Target, a DUF86 domain-containing protein from Bacillales: MYFVDRKRIEQVLTYMEEVTQYIESEPLLTDKKSGLALERAVAVLIESIIDVGNQLIDGFIMRDPGGYEDIIDILEDETVITGQECVELKRIIQLRKTLAYEYTTIDHQQLYQTVTEQLKGVKHFPQAVRVYLKNELGVITAFLPEEQ

Starting minibinder: NAVRRETLQMLDDIAEEFGVDASRLKRVVRNASMPVARMLRKRVRRLKRRIEEDLEEGEAAGEGEEEQRERRAMIKHTLPIAFAILIKAAQRA

All structures here were computed rather than measured, so read every effect on binding as a prediction.

## Variant 1: Arg50 to Met

When binder Arg50 was changed to Met, predicted binding held about steady. From helix 3, the arginine had rested against target Met1 and hydrogen-bonded to the backbone of target Tyr2 and Asp58. Methionine gave those up and lay against Tyr2, so nonpolar contact may have made up for the lost hydrogen bonds. The starting design remained the running best.

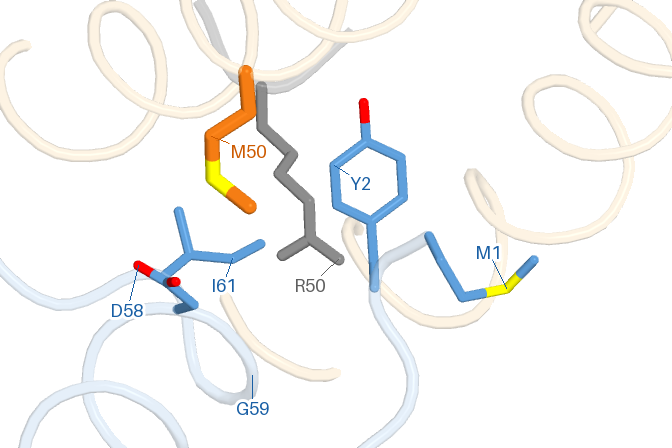
Binder Arg50 to Met, with the old side chain gray, the new one orange, and target Met1, Tyr2, Asp58, Gly59 and Ile61 blue. These views use one predicted model apiece and draw its polar contacts as dashes; only those that persist from model to model count as bonds in the text.

## Variant 2: Thr78 to Ile

The computed verdict on Thr78 to Ile, in binder helix 4, was essentially unchanged binding. Threonine had touched target Met1, and the larger, greasier isoleucine reached target Phe3 as well. The chemistry suited both neighbors, but the added contact brought no evident benefit, and Thr78 stayed.

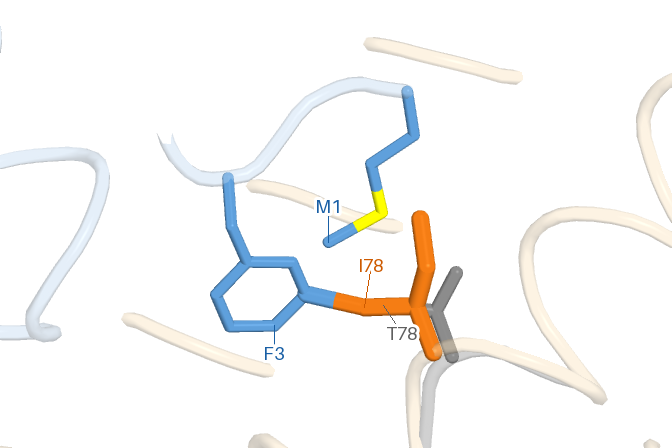
Binder Thr78 to Ile beside target Met1 and Phe3.

## Variant 3: Lys88 to Arg

Introducing Lys88 to Arg into binder helix 4 raised its predicted affinity. Arginine kept lysine's salt bridge with target Glu136 and its contact with Val139, dropped a hydrogen bond to the backbone of target Asn135, and reached target Ile140 and Phe143. Binder Arg92 also gained a hydrogen bond to the backbone of target Glu78.

Arginine's broad, flat guanidinium group can pair with an acid while lying against nonpolar surface, which probably suited this mixed patch. This variant became the running best.

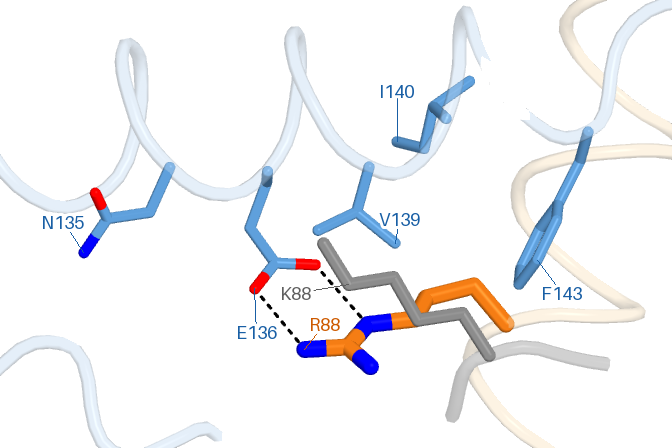
Binder Lys88 to Arg among target Asn135, Glu136, Val139, Ile140 and Phe143.

## Variant 4: Arg46 to Ala and Leu86 to Ile

Swapping in Arg46 to Ala on helix 3 and Leu86 to Ile on helix 4 left a binder predicted to be about as good as the running best. Arg46 had formed salt bridges with target Asp58 and Asp64, leaned on Ile61 and hydrogen-bonded to the Met62 backbone. Alanine only grazed Met62 and Asp64, while binder Ile86 preserved leucine's contact with target Ile61.

Neighbors may have compensated: binder Lys42 met target Arg63, and binder Arg50 left target Met1 and Tyr2 for a salt bridge with Asp58 and a hydrogen bond to the Ile57 backbone. Binder Arg24, meanwhile, lost its hydrogen bond to target Phe143. Neither edit was kept.

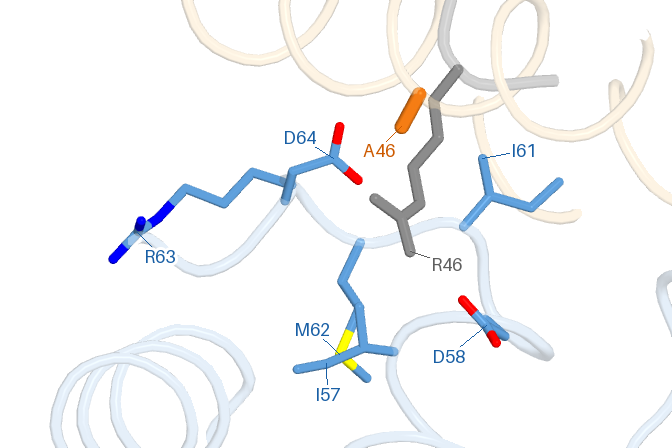
Binder Arg46 to Ala near target Asp58, Ile61, Met62 and Asp64.

## Variant 5: Arg92 to Tyr

Arg92 to Tyr on binder helix 4 sent modelled binding down against the running best. Arginine had formed salt bridges with target Glu78 and Glu136 and hydrogen-bonded to the Glu78 backbone, whereas tyrosine found no lasting partner. Elsewhere, binder Met74 picked up target Tyr2, and binder Leu47 lost target Ile61. Removing a positive charge from between the glutamates was the likely cost, and Arg92 stayed.

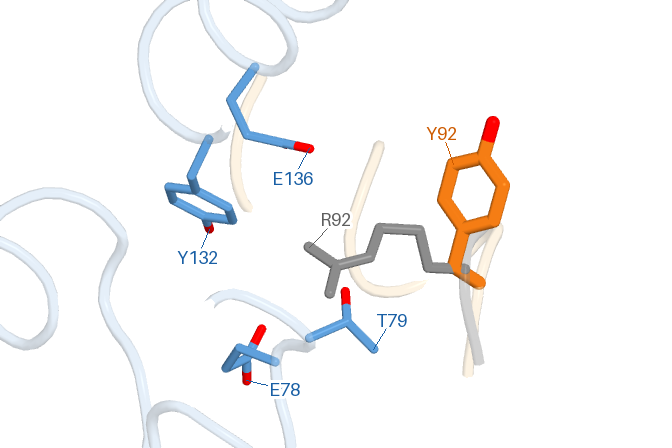
Binder Arg92 to Tyr with target Glu78, Thr79, Tyr132 and Glu136.

## Variant 6: Arg43 to His and Ile85 to Arg

When Arg43 to His and Ile85 to Arg entered the binder together, the prediction was far looser binding. Arg43, on helix 3, had lain against target Ile61 and paired with Glu78. Ile85, on helix 4, had nestled among target Phe3, Phe60 and Ile140.

The variant could not be placed reliably on the target, so its new contacts were unknown. Burying a charge in that hydrophobic cluster was a plausible problem, but so was shortening residue 43. Both edits were dropped.

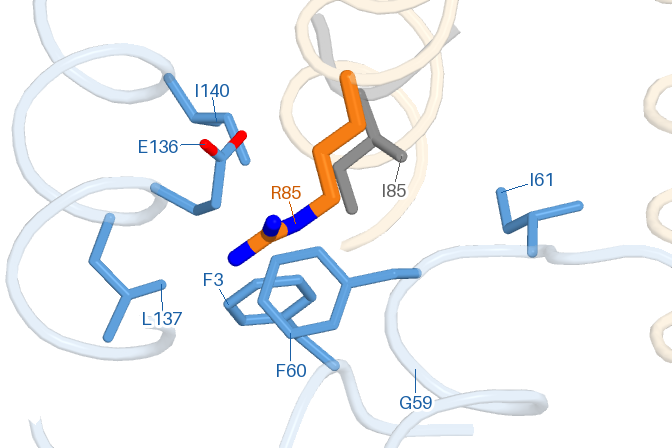
Binder Ile85 to Arg, laid onto the earlier design's pose, near target Phe3, Phe60 and Ile140.

## Variant 7: Ile85 to Phe

The verdict on binder Ile85 to Phe was sharply reduced predicted binding. The ring still met target Phe60 and Ile140 but no longer Phe3. Farther away, binder Ile51 lost target Met1, and binder Arg24 and Ile87 lost their respective hydrogen bond and contact with target Phe143. Such scattered losses suggested that the bulkier ring had shifted how the binder sat, so hydrophobicity alone was apparently not enough. Ile85 was retained.

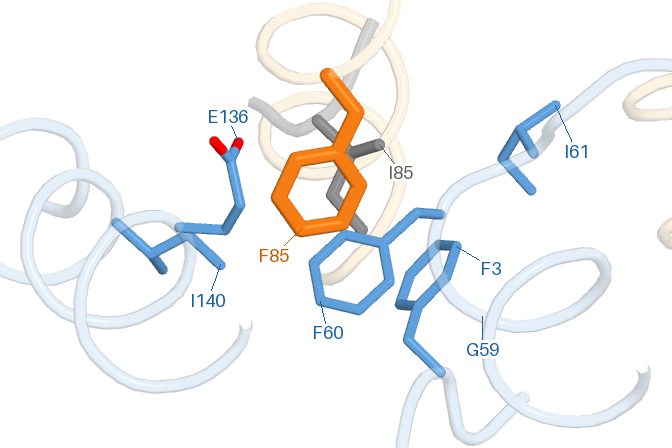
Binder Ile85 to Phe with target Phe3, Phe60, Ile61 and Ile140.

## Variant 8: Arg43 to Leu

Introducing Arg43 to Leu into the binder greatly lowered its expected affinity, and no trustworthy bound arrangement emerged. Leucine could in principle supply nonpolar contact with target Ile61, but it could not replace the salt bridge to target Glu78. Arginine's reach and charge therefore seemed important, a reading also consistent with the earlier histidine variant. Arg43 stayed.

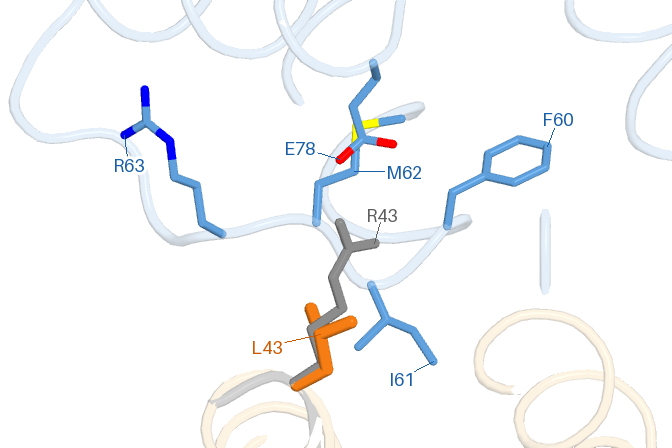
Binder Arg43 to Leu, superimposed on the earlier design's pose, near target Phe60, Ile61 and Glu78.

## Variant 9: Met74 to Phe and Leu86 to Tyr

Swapping in Met74 to Phe and Leu86 to Tyr, both on helix 4, left a binder predicted to be much weaker. Met74 had only brushed target Met1, while Leu86 had sat against target Ile61. With both aromatic rings present, the binder's position was too uncertain to read contacts from, and this variant alone could not show which edit was responsible. Neither was carried forward.

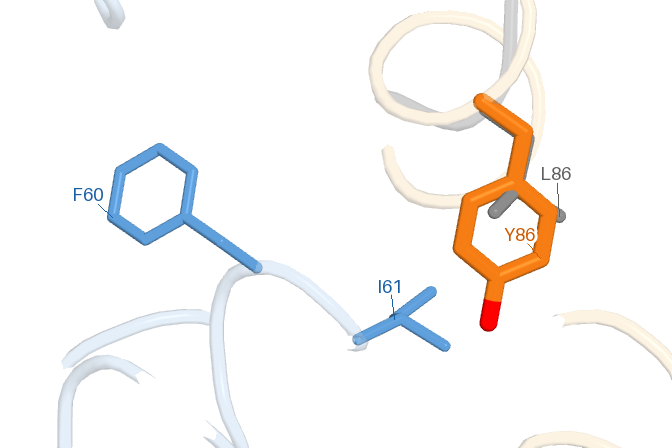
Binder Leu86 to Tyr, with the variant overlaid on the earlier design's pose, beside target Phe60 and Ile61.

## Variant 10: Leu86 to Tyr

Leu86 to Tyr alone on the binder took computed binding far below the running best, again without a dependable placement. This edit was thus enough to cause a large loss without Phe74. Since isoleucine had been tolerated here in variant 4, the space beside target Ile61 probably suited a compact aliphatic group better than a large ring with a hydroxyl. Leu86 stayed.

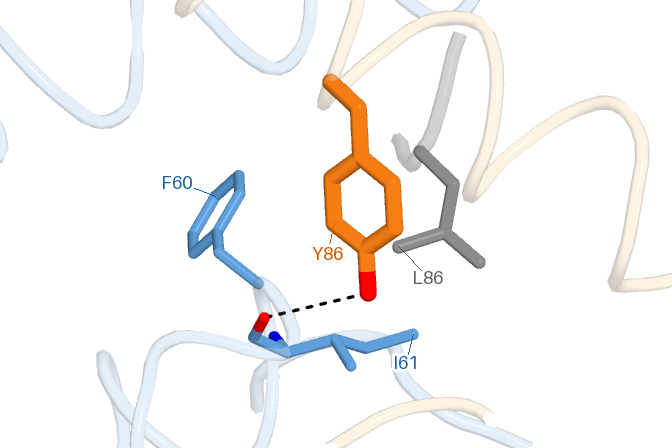
Binder Leu86 to Tyr next to target Phe60 and Ile61.

## Variant 11: Arg46 to Lys

When binder Arg46 was changed to Lys, predicted binding became much tighter. Lysine preserved the salt bridge with target Asp64, the contact with Ile61 and the hydrogen bond to the Met62 backbone. It also settled against Asp64, though the salt bridge with target Asp58 was absent in this model.

The slimmer side chain may have fitted this acidic stretch more comfortably, but the contacts did not explain so large a gain. This became the running best, carrying Lys46 and Arg88.

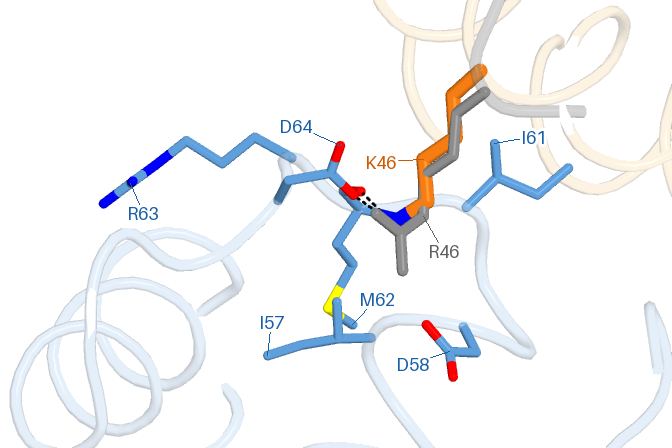
Binder Arg46 to Lys among target Asp58, Ile61, Met62 and Asp64.

## Variant 12: Lys42 to Met and Arg50 to Met

The modelled verdict on Lys42 to Met with Arg50 to Met, both in binder helix 3, was improved binding. Lys42 had lacked a consistent partner, whereas Met42 lay along target Arg63. Met50 stayed against target Tyr2 and Asp58, without the former hydrogen bond to Tyr2 or salt bridge with Asp58.

A neutral side chain may have been a better neighbor for the positive Arg63. Still, Met42 was never tried alone, and Met50's earlier flat result came in a different background, so the credit belonged to the pair. Both joined the running best.

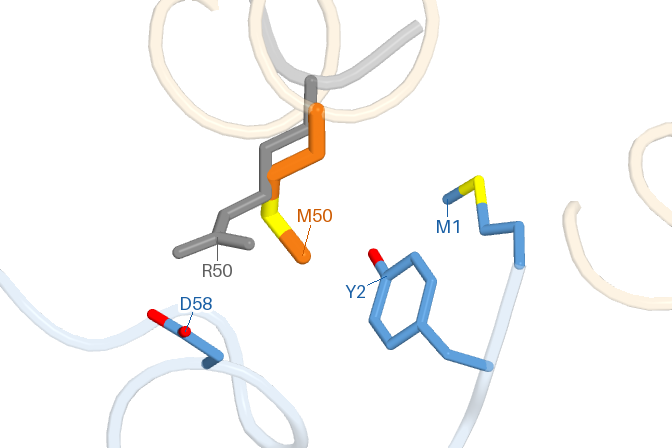
Binder Arg50 to Met beside target Met1, Tyr2 and Asp58.

## Variant 13: Val44 to Leu

Introducing Val44 to Leu into binder helix 3 kept its predicted affinity about the same. Neither side chain engaged the target in a sustained way, which probably explained the indifference. Binder Leu47 did gain contact with target Ile61, but to no clear advantage, and the edit was left behind.

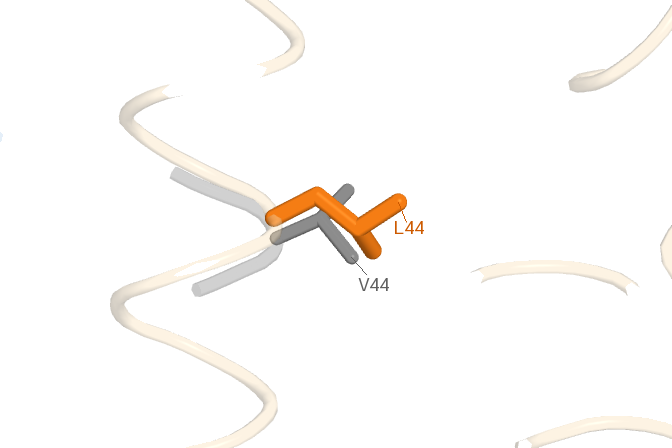
Binder Val44 to Leu, with no target residue close enough to be drawn.

## Variant 14: Arg24 to Ala

Swapping in Arg24 to Ala on helix 2 left a roughly equal binder by prediction. Arginine had touched target Phe143 and hydrogen-bonded to its backbone, and alanine did neither. Those interactions appeared dispensable, perhaps because binder helix 4 also covered Phe143. The running best kept Arg24.

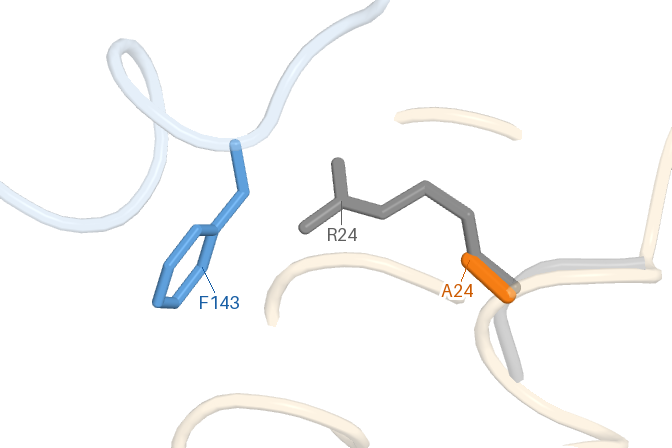
Binder Arg24 to Ala near target Phe143.

## Variant 15: Met42 to Glu and Lys46 to Arg

Met42 to Glu and Lys46 to Arg on the binder put expected binding far below the running best. Glutamate lost methionine's contact with target Arg63 and, despite the opposite charges, formed no stable salt bridge with it.

In the running best, Lys46 had paired with target Asp58 and Asp64 and hydrogen-bonded to the Ile57 and Met62 backbone. Arginine kept those links but traded contact with target Ile61 for Ile57 and Asp58, while binder Arg43 lost its hydrogen bond to the Ile61 backbone. Variant 11 suggested that restoring arginine contributed, though the edits were not separated here. Both were discarded.

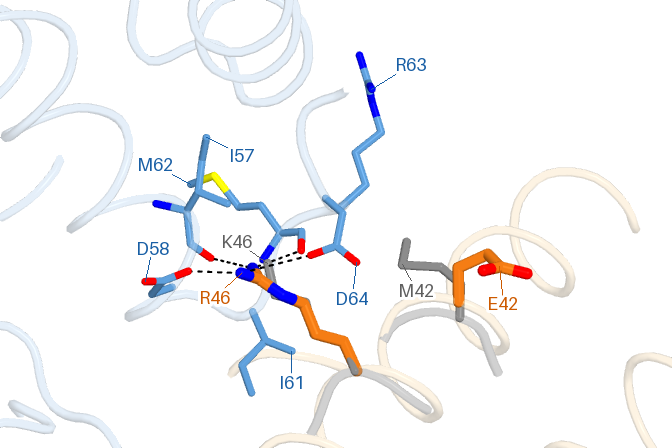
Binder Met42 to Glu and Lys46 to Arg with target Ile57, Asp58, Ile61, Met62, Arg63 and Asp64.

## Variant 16: Thr78 to Gln

When binder Thr78 was changed to Gln, computed binding stayed about level. Glutamine kept the hydrogen bond that threonine now made to the backbone of target Met1, and also rested against that residue. As with isoleucine earlier, extra contact at the tip of the target chain seemed to add little, and Thr78 remained.

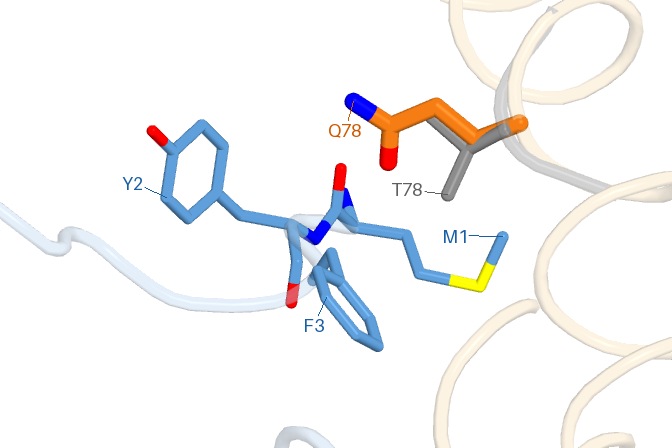
Binder Thr78 to Gln beside target Met1, Tyr2 and Phe3.

## The overall best and what the predictions favored

Variant 12 was the overall best, with a confidently modelled interface and far better predicted binding than the start. It carried Lys42 to Met, Arg46 to Lys, Arg50 to Met and Lys88 to Arg.

Final minibinder: NAVRRETLQMLDDIAEEFGVDASRLKRVVRNASMPVARMLRMRVRKLKRMIEEDLEEGEAAGEGEEEQRERRAMIKHTLPIAFAILIRAAQRA

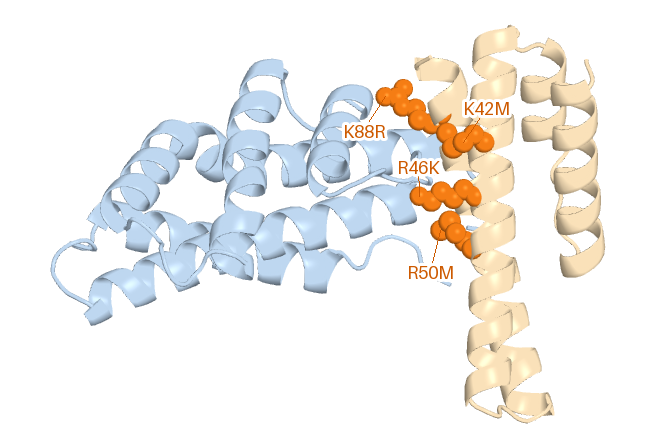
The whole final complex, with the target pale blue, the binder pale orange and the side chains that differ from the start as orange spheres.

The predictions favored compact aliphatic side chains at the hydrophobic center: binder Ile85 against target Phe3, Phe60 and Ile140, and binder Leu86 against target Ile61. Around them, they favored particular positive residues facing the target's acids. These were binder Arg43 toward target Glu78, Arg92 near target Glu78 and Glu136, arginine rather than lysine at 88 across target Glu136 and its nonpolar neighbors, and lysine rather than arginine at 46 beside target Asp58 and Asp64. Methionines at binder positions 42 and 50 helped as a pair, while the edits at 24, 44 and 78 made little difference.

By the same predictions, the things to avoid were aromatic rings at binder positions 85 and 86 and uncharged replacements for Arg43 or Arg92. Arginine at 85 and glutamate at 42 were also suspect, although each was seen only alongside another edit.